Designing a nanobody against a Mycobacteriales cupin domain

The starting design is a 117-residue nanobody modelled against an (S)-ureidoglycine aminohydrolase cupin domain-containing protein from Mycobacteriales. All structures and binding effects here are computed, not measured in a laboratory.

Target sequence: MTTSTSTSTAVISDARAIELEDWGPLPEATAEPMATAGKKLWTGDGVLEVGLWKCAPGPSRWVFETNESITVLEGRMTVSEEGGQTYDINAGDSAVFAKGWTGTWDIHETILKVYTVF

Starting nanobody: QVQLVESGGGLVQPGGSLRLSCAASRSDVTFYFVGWYRQAPGKERESVASHFSGQPPTYADSVKGRFTISRDNAKNTVYLQMNSLKPEDTAVYYCTTREPGTYKGSWGQGTQVTVSS

Predicted structure:
Amino acid sequence: MTTSTSTSTAVISDARAIELEDWGPLPEATAEPMATAGKKLWTGDGVLEVGLWKCAPGPSRWVFETNESITVLEGRMTVSEEGGQTYDINAGDSAVFAKGWTGTWDIHETILKVYTVF
Amino acid sequence: QVQLVESGGGLVQPGGSLRLSCAASRSDVTFYFVGWYRQAPGKERESVASHFSGQPPTYADSVKGRFTISRDNAKNTVYLQMNSLKPEDTAVYYCTTREPGTYKGSWGQGTQVTVSS
């Protein structure tokens, strides 16, 4: 599977079998190092991007400068919006984090997800 | 992708100070996250200081009150001021950043800090 930057259709087949690149420890981690891996599958103009992301358990803090939709394929986490609600996100679930979202992710089991930045 | 270059490391006595610099290759980069990590021999890389745009900086407990992260946006440079250095601060120090909308952030190659008499 290769990433596309323009007109090609990108299909994620058998996501668990896709070889991911080591993307190093998560900079957003707030405690122990959290290994990450990923693969960009499609990029468009500006911030537009679709990819796969894998992340080891642990807490992290996020400030989103763009919108992001995720679909979790494996693992589970709890996300807590600053000044707001807490949500459990499990395999099979999707979530959208709108621009300006600030909060924490607490990954309990290694996450594998499809993400779309828009 | 932005390239990052750390500098300012060296050998210093306990109690001394160093200022690390992290220069970005592009002047037009907008960063929502900047951070400093370190890796001592035989240990995993750990967070030292971080700064999200629009939020106060955060620090590891082991360096609070001694280290200060700052930025000079005109120079596209992030700094780590390290005071009251201890032998336990000996490590390779890395800066990292992430542009909005990316998961694959950028890391520098590191600069060695050695605190020894």

Numbering runs sequentially along each chain, with no antibody scheme. The nanobody's CDR3 loop sets Tyr103 among target Trp23, Trp53, Trp62 and Tyr115, with hydrogen bonds to target Glu68 and Lys113. Nanobody Arg98 and Lys104 form salt bridges with target Glu28 and Glu21, respectively. Nanobody Phe33, Tyr37, Thr96 and Trp107 gather around target Pro27, while CDR2 reaches the target strand from Arg61 to Val63.

Each nanobody mutant is compared with the parent sequence, meaning the best design so far, and only a mutant that ranks higher replaces it.

Problem: Arg98 in CDR3 lies against target Pro27 and pairs with target Glu28. What does R98Q do?

Solution: It is predicted to be damaging, and the mutant has no reliable modelled position on the target. Glutamine is shorter and neutral, so it probably makes a poorer partner for the glutamate.

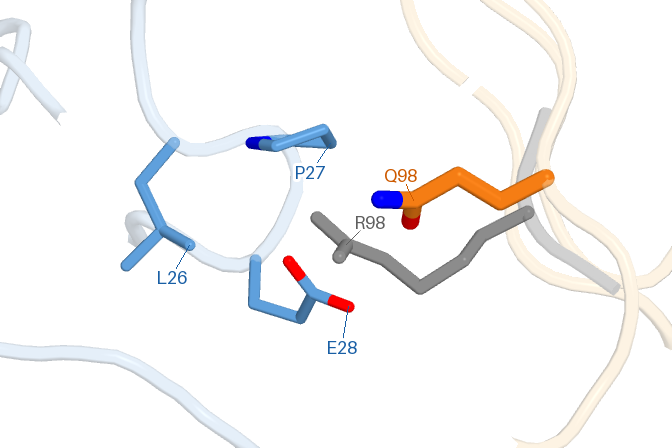
R98Q near target Leu26, Pro27 and Glu28, with the old side chain gray, the new one orange and the target blue. The close-ups each come from a single predicted structure, whose polar contacts are dashed; the description keeps to bonds found in a majority of the models.

Problem: How does R98Y fare, placing an aromatic ring where arginine meets target Pro27 and Glu28?

Solution: The mutant ranks lower, with an uncertain docking. Rings often stack well on proline, but this bulky, uncharged one apparently cannot stand in for arginine.

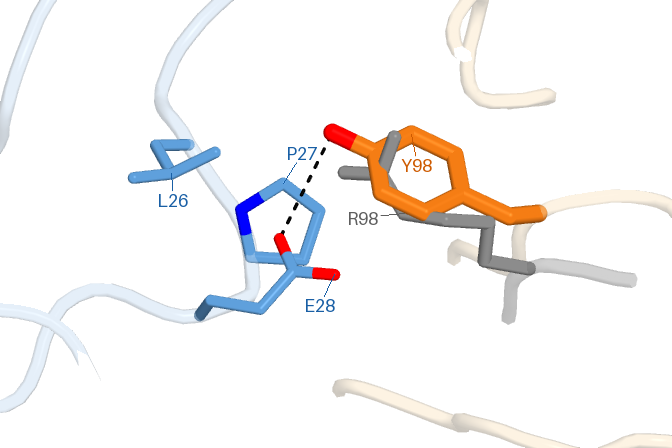
R98Y beside target Leu26, Pro27 and Glu28.

Problem: Phe33 in CDR1 rests on target Pro27. What follows from F33N?

Solution: A predicted loss follows, and the binding mode becomes unclear. Small, polar asparagine likely offers the proline too little nonpolar surface.

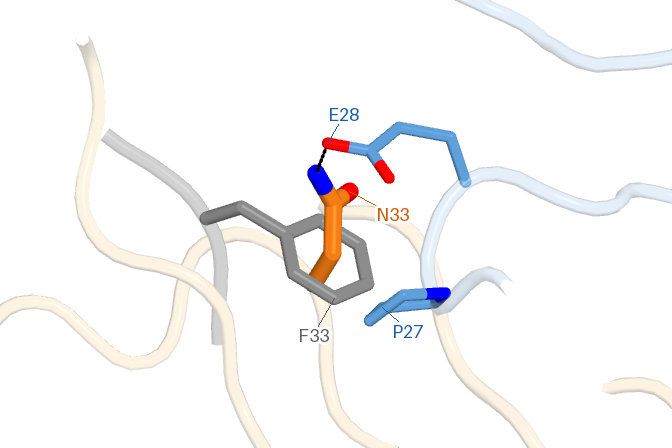
F33N with target Pro27 and Glu28.

Problem: What if R98H puts histidine in place of the arginine touching target Pro27 and Glu28?

Solution: It is predicted to be tolerated, ranking about level, so the parent sequence stays. His98 only grazes Glu28, which suggests that a full salt bridge is not indispensable. The contacts do not explain why histidine does better than glutamine or tyrosine.

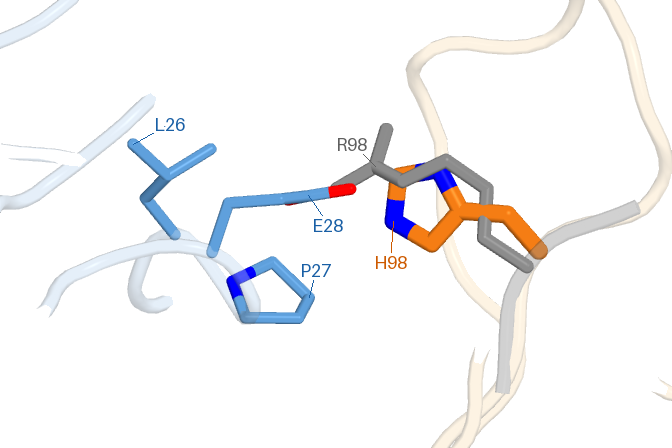
R98H near target Leu26, Pro27 and Glu28.

Problem: R98E reverses the charge of the residue paired with target Glu28. What is the effect?

Solution: This mutant ranks lower and cannot be placed with confidence. Two neighbouring carboxylates would be expected to repel each other.

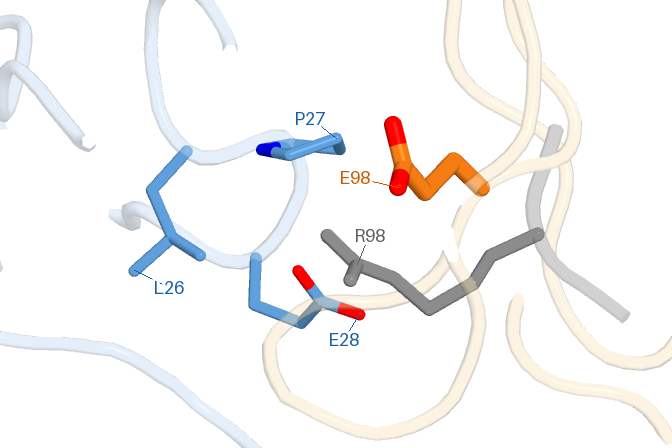
R98E overlaid on the parent's pose, with target Leu26, Pro27 and Glu28.

Problem: Phe52 contacts target Glu28 and Arg61 through Val63, Ser53 skims target Val63 and Glu65, and Tyr103 bonds to target Glu68 and Lys113 among the aromatics. How does F52Q+S53Y+Y103F compare?

Solution: The combination is predicted to be damaging and yields no dependable complex. Losing the hydroxyl of Tyr103 is a plausible cause, but the CDR2 mutations could also be responsible.

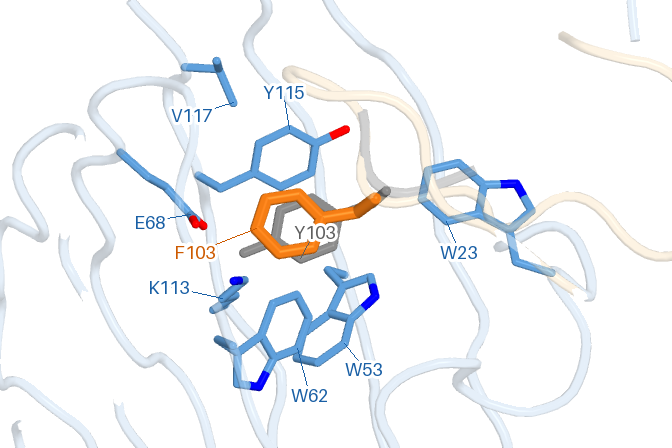
Y103F among target Trp23, Trp53, Trp62, Glu68, Lys113 and Tyr115.

Problem: Gly101 in CDR3 sits loosely near target Val47, Glu49, Thr66 and Val117. What does G101T change?

Solution: The ranking is essentially unchanged, and the mutation is not kept. Thr101 meets target Val47 and nanobody Tyr32 bonds to the backbone of target Val63. However, Arg98 leaves target Pro27 and nanobody Glu44 nears the like-charged target Glu32, so the effects may cancel.

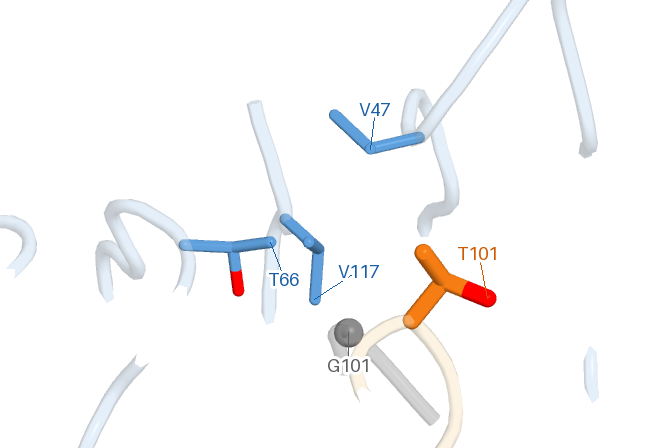
G101T with target Val47, Thr66 and Val117.

Problem: Pro100 in CDR3 just brushes target Val47. How does P100V perform?

Solution: It is a predicted gain and becomes the parent sequence. Val100 lightly touches target Glu65 and Thr66, nanobody Tyr37 gains target Pro25, and Phe52 loses target Arg61 through Val63. With so little direct contact, the benefit may come from freeing the loop of proline's backbone constraint.

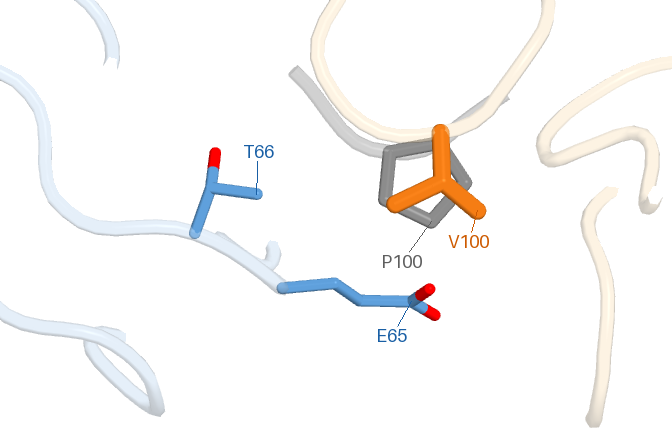
P100V beside target Glu65 and Thr66.

Problem: Gly101 now makes faint contact with target Glu49, Thr66 and Val117. What happens with G101Y?

Solution: The mutant ranks lower. Tyr101 settles against target Val47 and nanobody Thr102 gains a hydrogen bond to target Glu49. Both look favorable, so the contacts leave the loss unexplained.

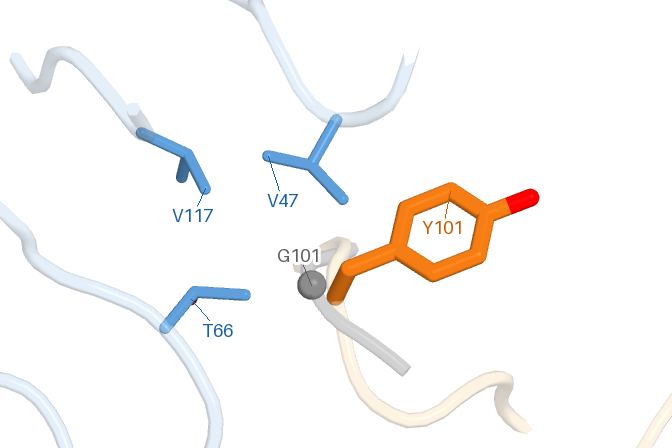
G101Y near target Val47, Thr66 and Val117.

Problem: Phe33 covers target Pro27, Arg98 pairs with target Glu28, and Lys104 meets target Glu21 and Trp23. What comes of F33N+R98N+K104R?

Solution: The result is a large predicted loss, with no trustworthy pose. F33N has already ranked lower alone and R98N removes a positive charge, so K104R cannot be judged separately.

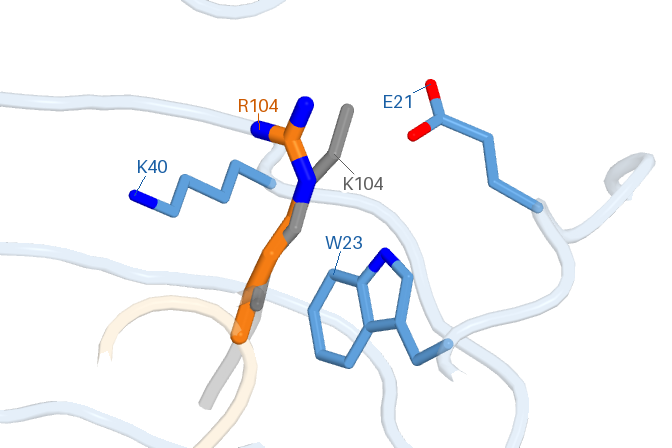
K104R with target Glu21, Trp23 and Lys40.

Problem: Phe33, Phe52 and Arg98 all touch target Pro27, and the latter two also reach target Glu28. How does F33L+F52L+R98S fare?

Solution: It is predicted to be damaging. Leu33 contacts target Pro27 and Glu28, Leu52 shifts to target Arg61, and nanobody Thr96 meets Pro27, but Ser98 finds no stable partner. The smaller side chains may grip this loop less well, though their individual shares are unknown.

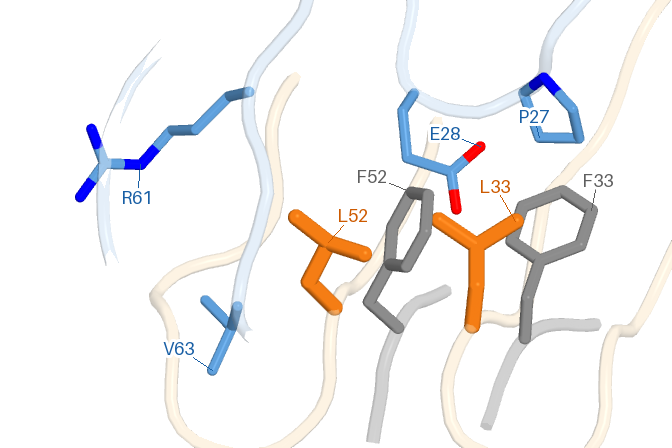
F52L and F33L around target Pro27, Glu28, Arg61 and Val63.

Problem: Arg98 and Lys104 bridge to target Glu28 and Glu21, while Gly101 hovers near target Thr66. What does R98Y+G101S+K104R do?

Solution: It ranks far lower, and its placement is unresolved. R98Y, already unfavorable alone, likely contributes, but neither of the other mutations is isolated.

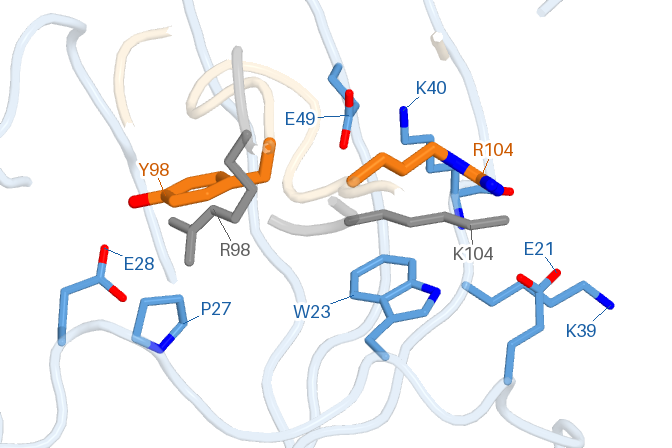
R98Y and K104R overlaid on the parent's pose, near target Glu21, Trp23, Pro27 and Glu28.

Problem: Phe33 lies on target Pro27, Gln55 in CDR2 grazes target Val63, and Gly101 sits lightly by target Glu49, Thr66 and Val117. What is the effect of F33Y+Q55R+G101Y?

Solution: Together they are predicted to be advantageous, and all three enter the parent sequence. Tyr33 keeps the Pro27 contact, Tyr101 reaches target Val47, and Thr102 bonds to target Glu49, although Arg55 approaches the like-charged target Arg61. Since G101Y alone ranks lower on the same parent, the gain seems to need one or both companions, for reasons the contacts do not reveal.

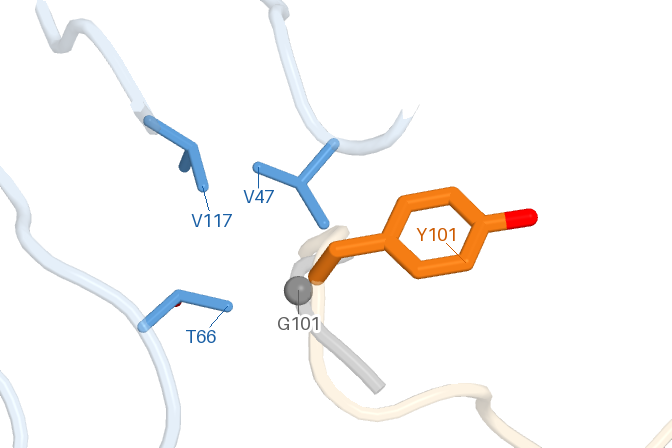
G101Y beside target Val47, Thr66 and Val117.

Problem: Thr58 in CDR2 has no lasting contact with the target. How does T58K compare?

Solution: It ranks higher and is carried forward. Lys58 makes no consistent contact either. Long-range attraction to the target's acidic surface is conceivable, but remains a guess.

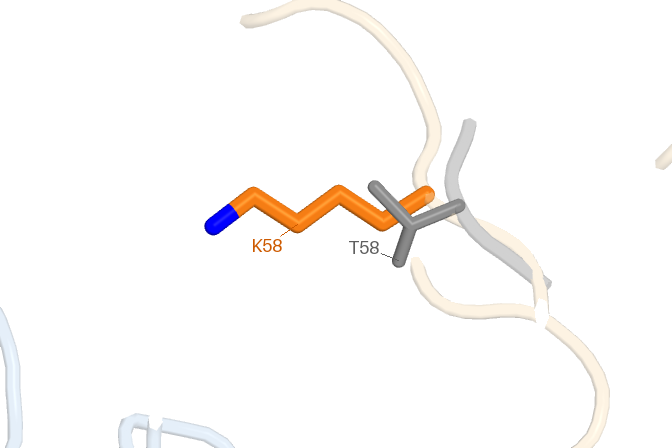
T58K, with no target residue close enough to be drawn.

Problem: Val100 now sits against target Glu65 and Thr66. What does V100Y bring?

Solution: It brings a predicted gain and joins the parent sequence. Tyr100 keeps both contacts and adds target Val47, while nanobody Tyr32 loses a hydrogen bond to the backbone of target Val63. The broad ring probably covers this partly polar patch more fully.

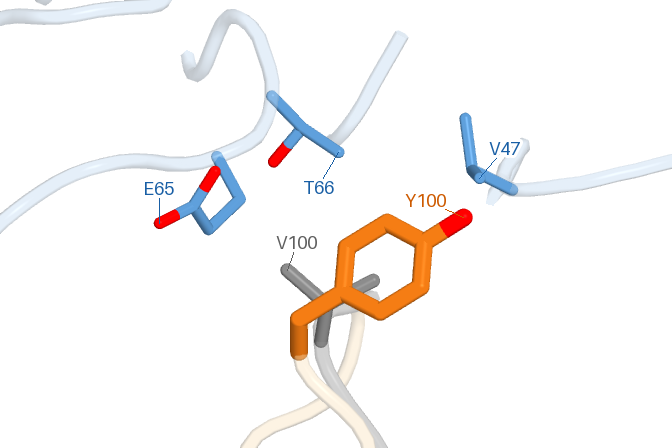
V100Y with target Val47, Glu65 and Thr66.

Problem: In this parent, Arg98 still forms its salt bridge with target Glu28. What follows from R98N?

Solution: The mutation is predicted to be strongly damaging. Asn98 only skims target Pro27, and Tyr100 loses target Val47 and Thr66. Position 98 may therefore help to seat the neighbouring part of CDR3.

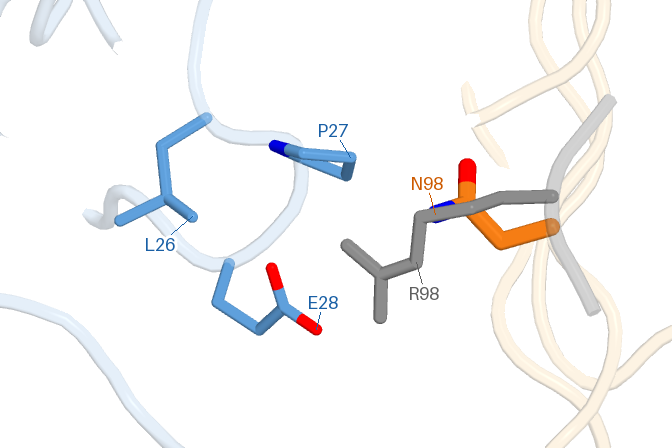
R98N near target Leu26, Pro27 and Glu28.

Problem: Phe52 touches target Pro27 and Glu28, Tyr100 spans target Val47, Glu65 and Thr66, and Tyr103 occupies the target's aromatic pocket. How does F52Y+Y100S+Y103K perform?

Solution: The mutant ranks far lower, and no convincing arrangement emerges. Removing both CDR3 rings and bringing lysine near target Lys113 are likely costs, but no single mutation can be blamed.

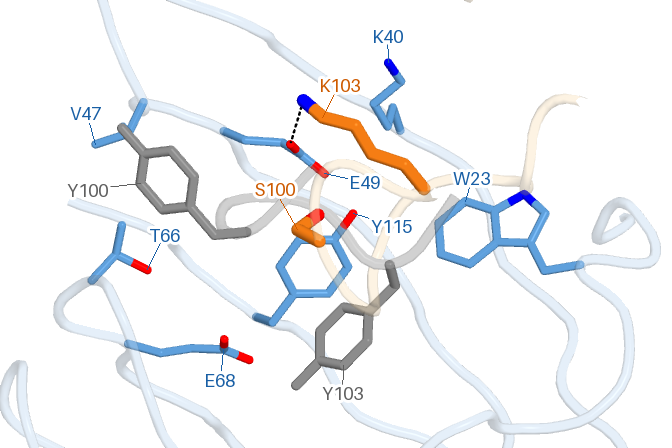
Y103K and Y100S with target Trp23, Val47, Thr66, Glu68 and Tyr115.

The best design overall carries F33Y+Q55R+T58K+P100Y+G101Y. It ranks far higher than the start, and its interface is predicted with confidence.

Final nanobody: QVQLVESGGGLVQPGGSLRLSCAASRSDVTFYYVGWYRQAPGKERESVASHFSGRPPKYADSVKGRFTISRDNAKNTVYLQMNSLKPEDTAVYYCTTREYYTYKGSWGQGTQVTVSS

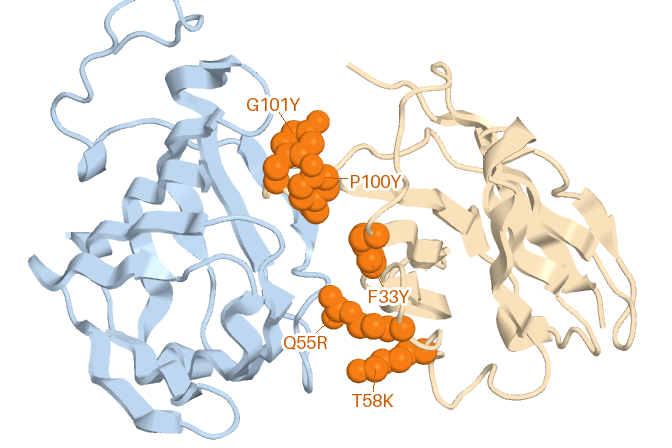
The final complex, with the target pale blue, the nanobody pale orange and side chains that differ from the start as orange spheres.

For this target, the predictions favor keeping nanobody Tyr103, whose ring suits the tryptophan-lined pocket and whose hydroxyl can bond to target Glu68 and Lys113, although it is never mutated alone. They favor positive side chains facing the target's glutamates, with Arg98 at Glu28 and Lys104 at Glu21. Histidine is tolerated at 98, whereas glutamine, tyrosine, glutamate and asparagine are best avoided. Lys104 is changed only in combinations, so its importance is less certain.

The modelled interface also favors aromatic cover for the target's prolines, with Tyr33 and Phe52 at Pro27, and Tyr37 and Trp107 at Pro25. Asparagine at 33 is disfavored. Tyrosine is the preferred residue tried at 100, where it spans target Val47, Glu65 and Thr66. Tyr101 is supported only alongside Tyr33 and Arg55, and Lys58 is a predicted gain without a direct contact to explain it.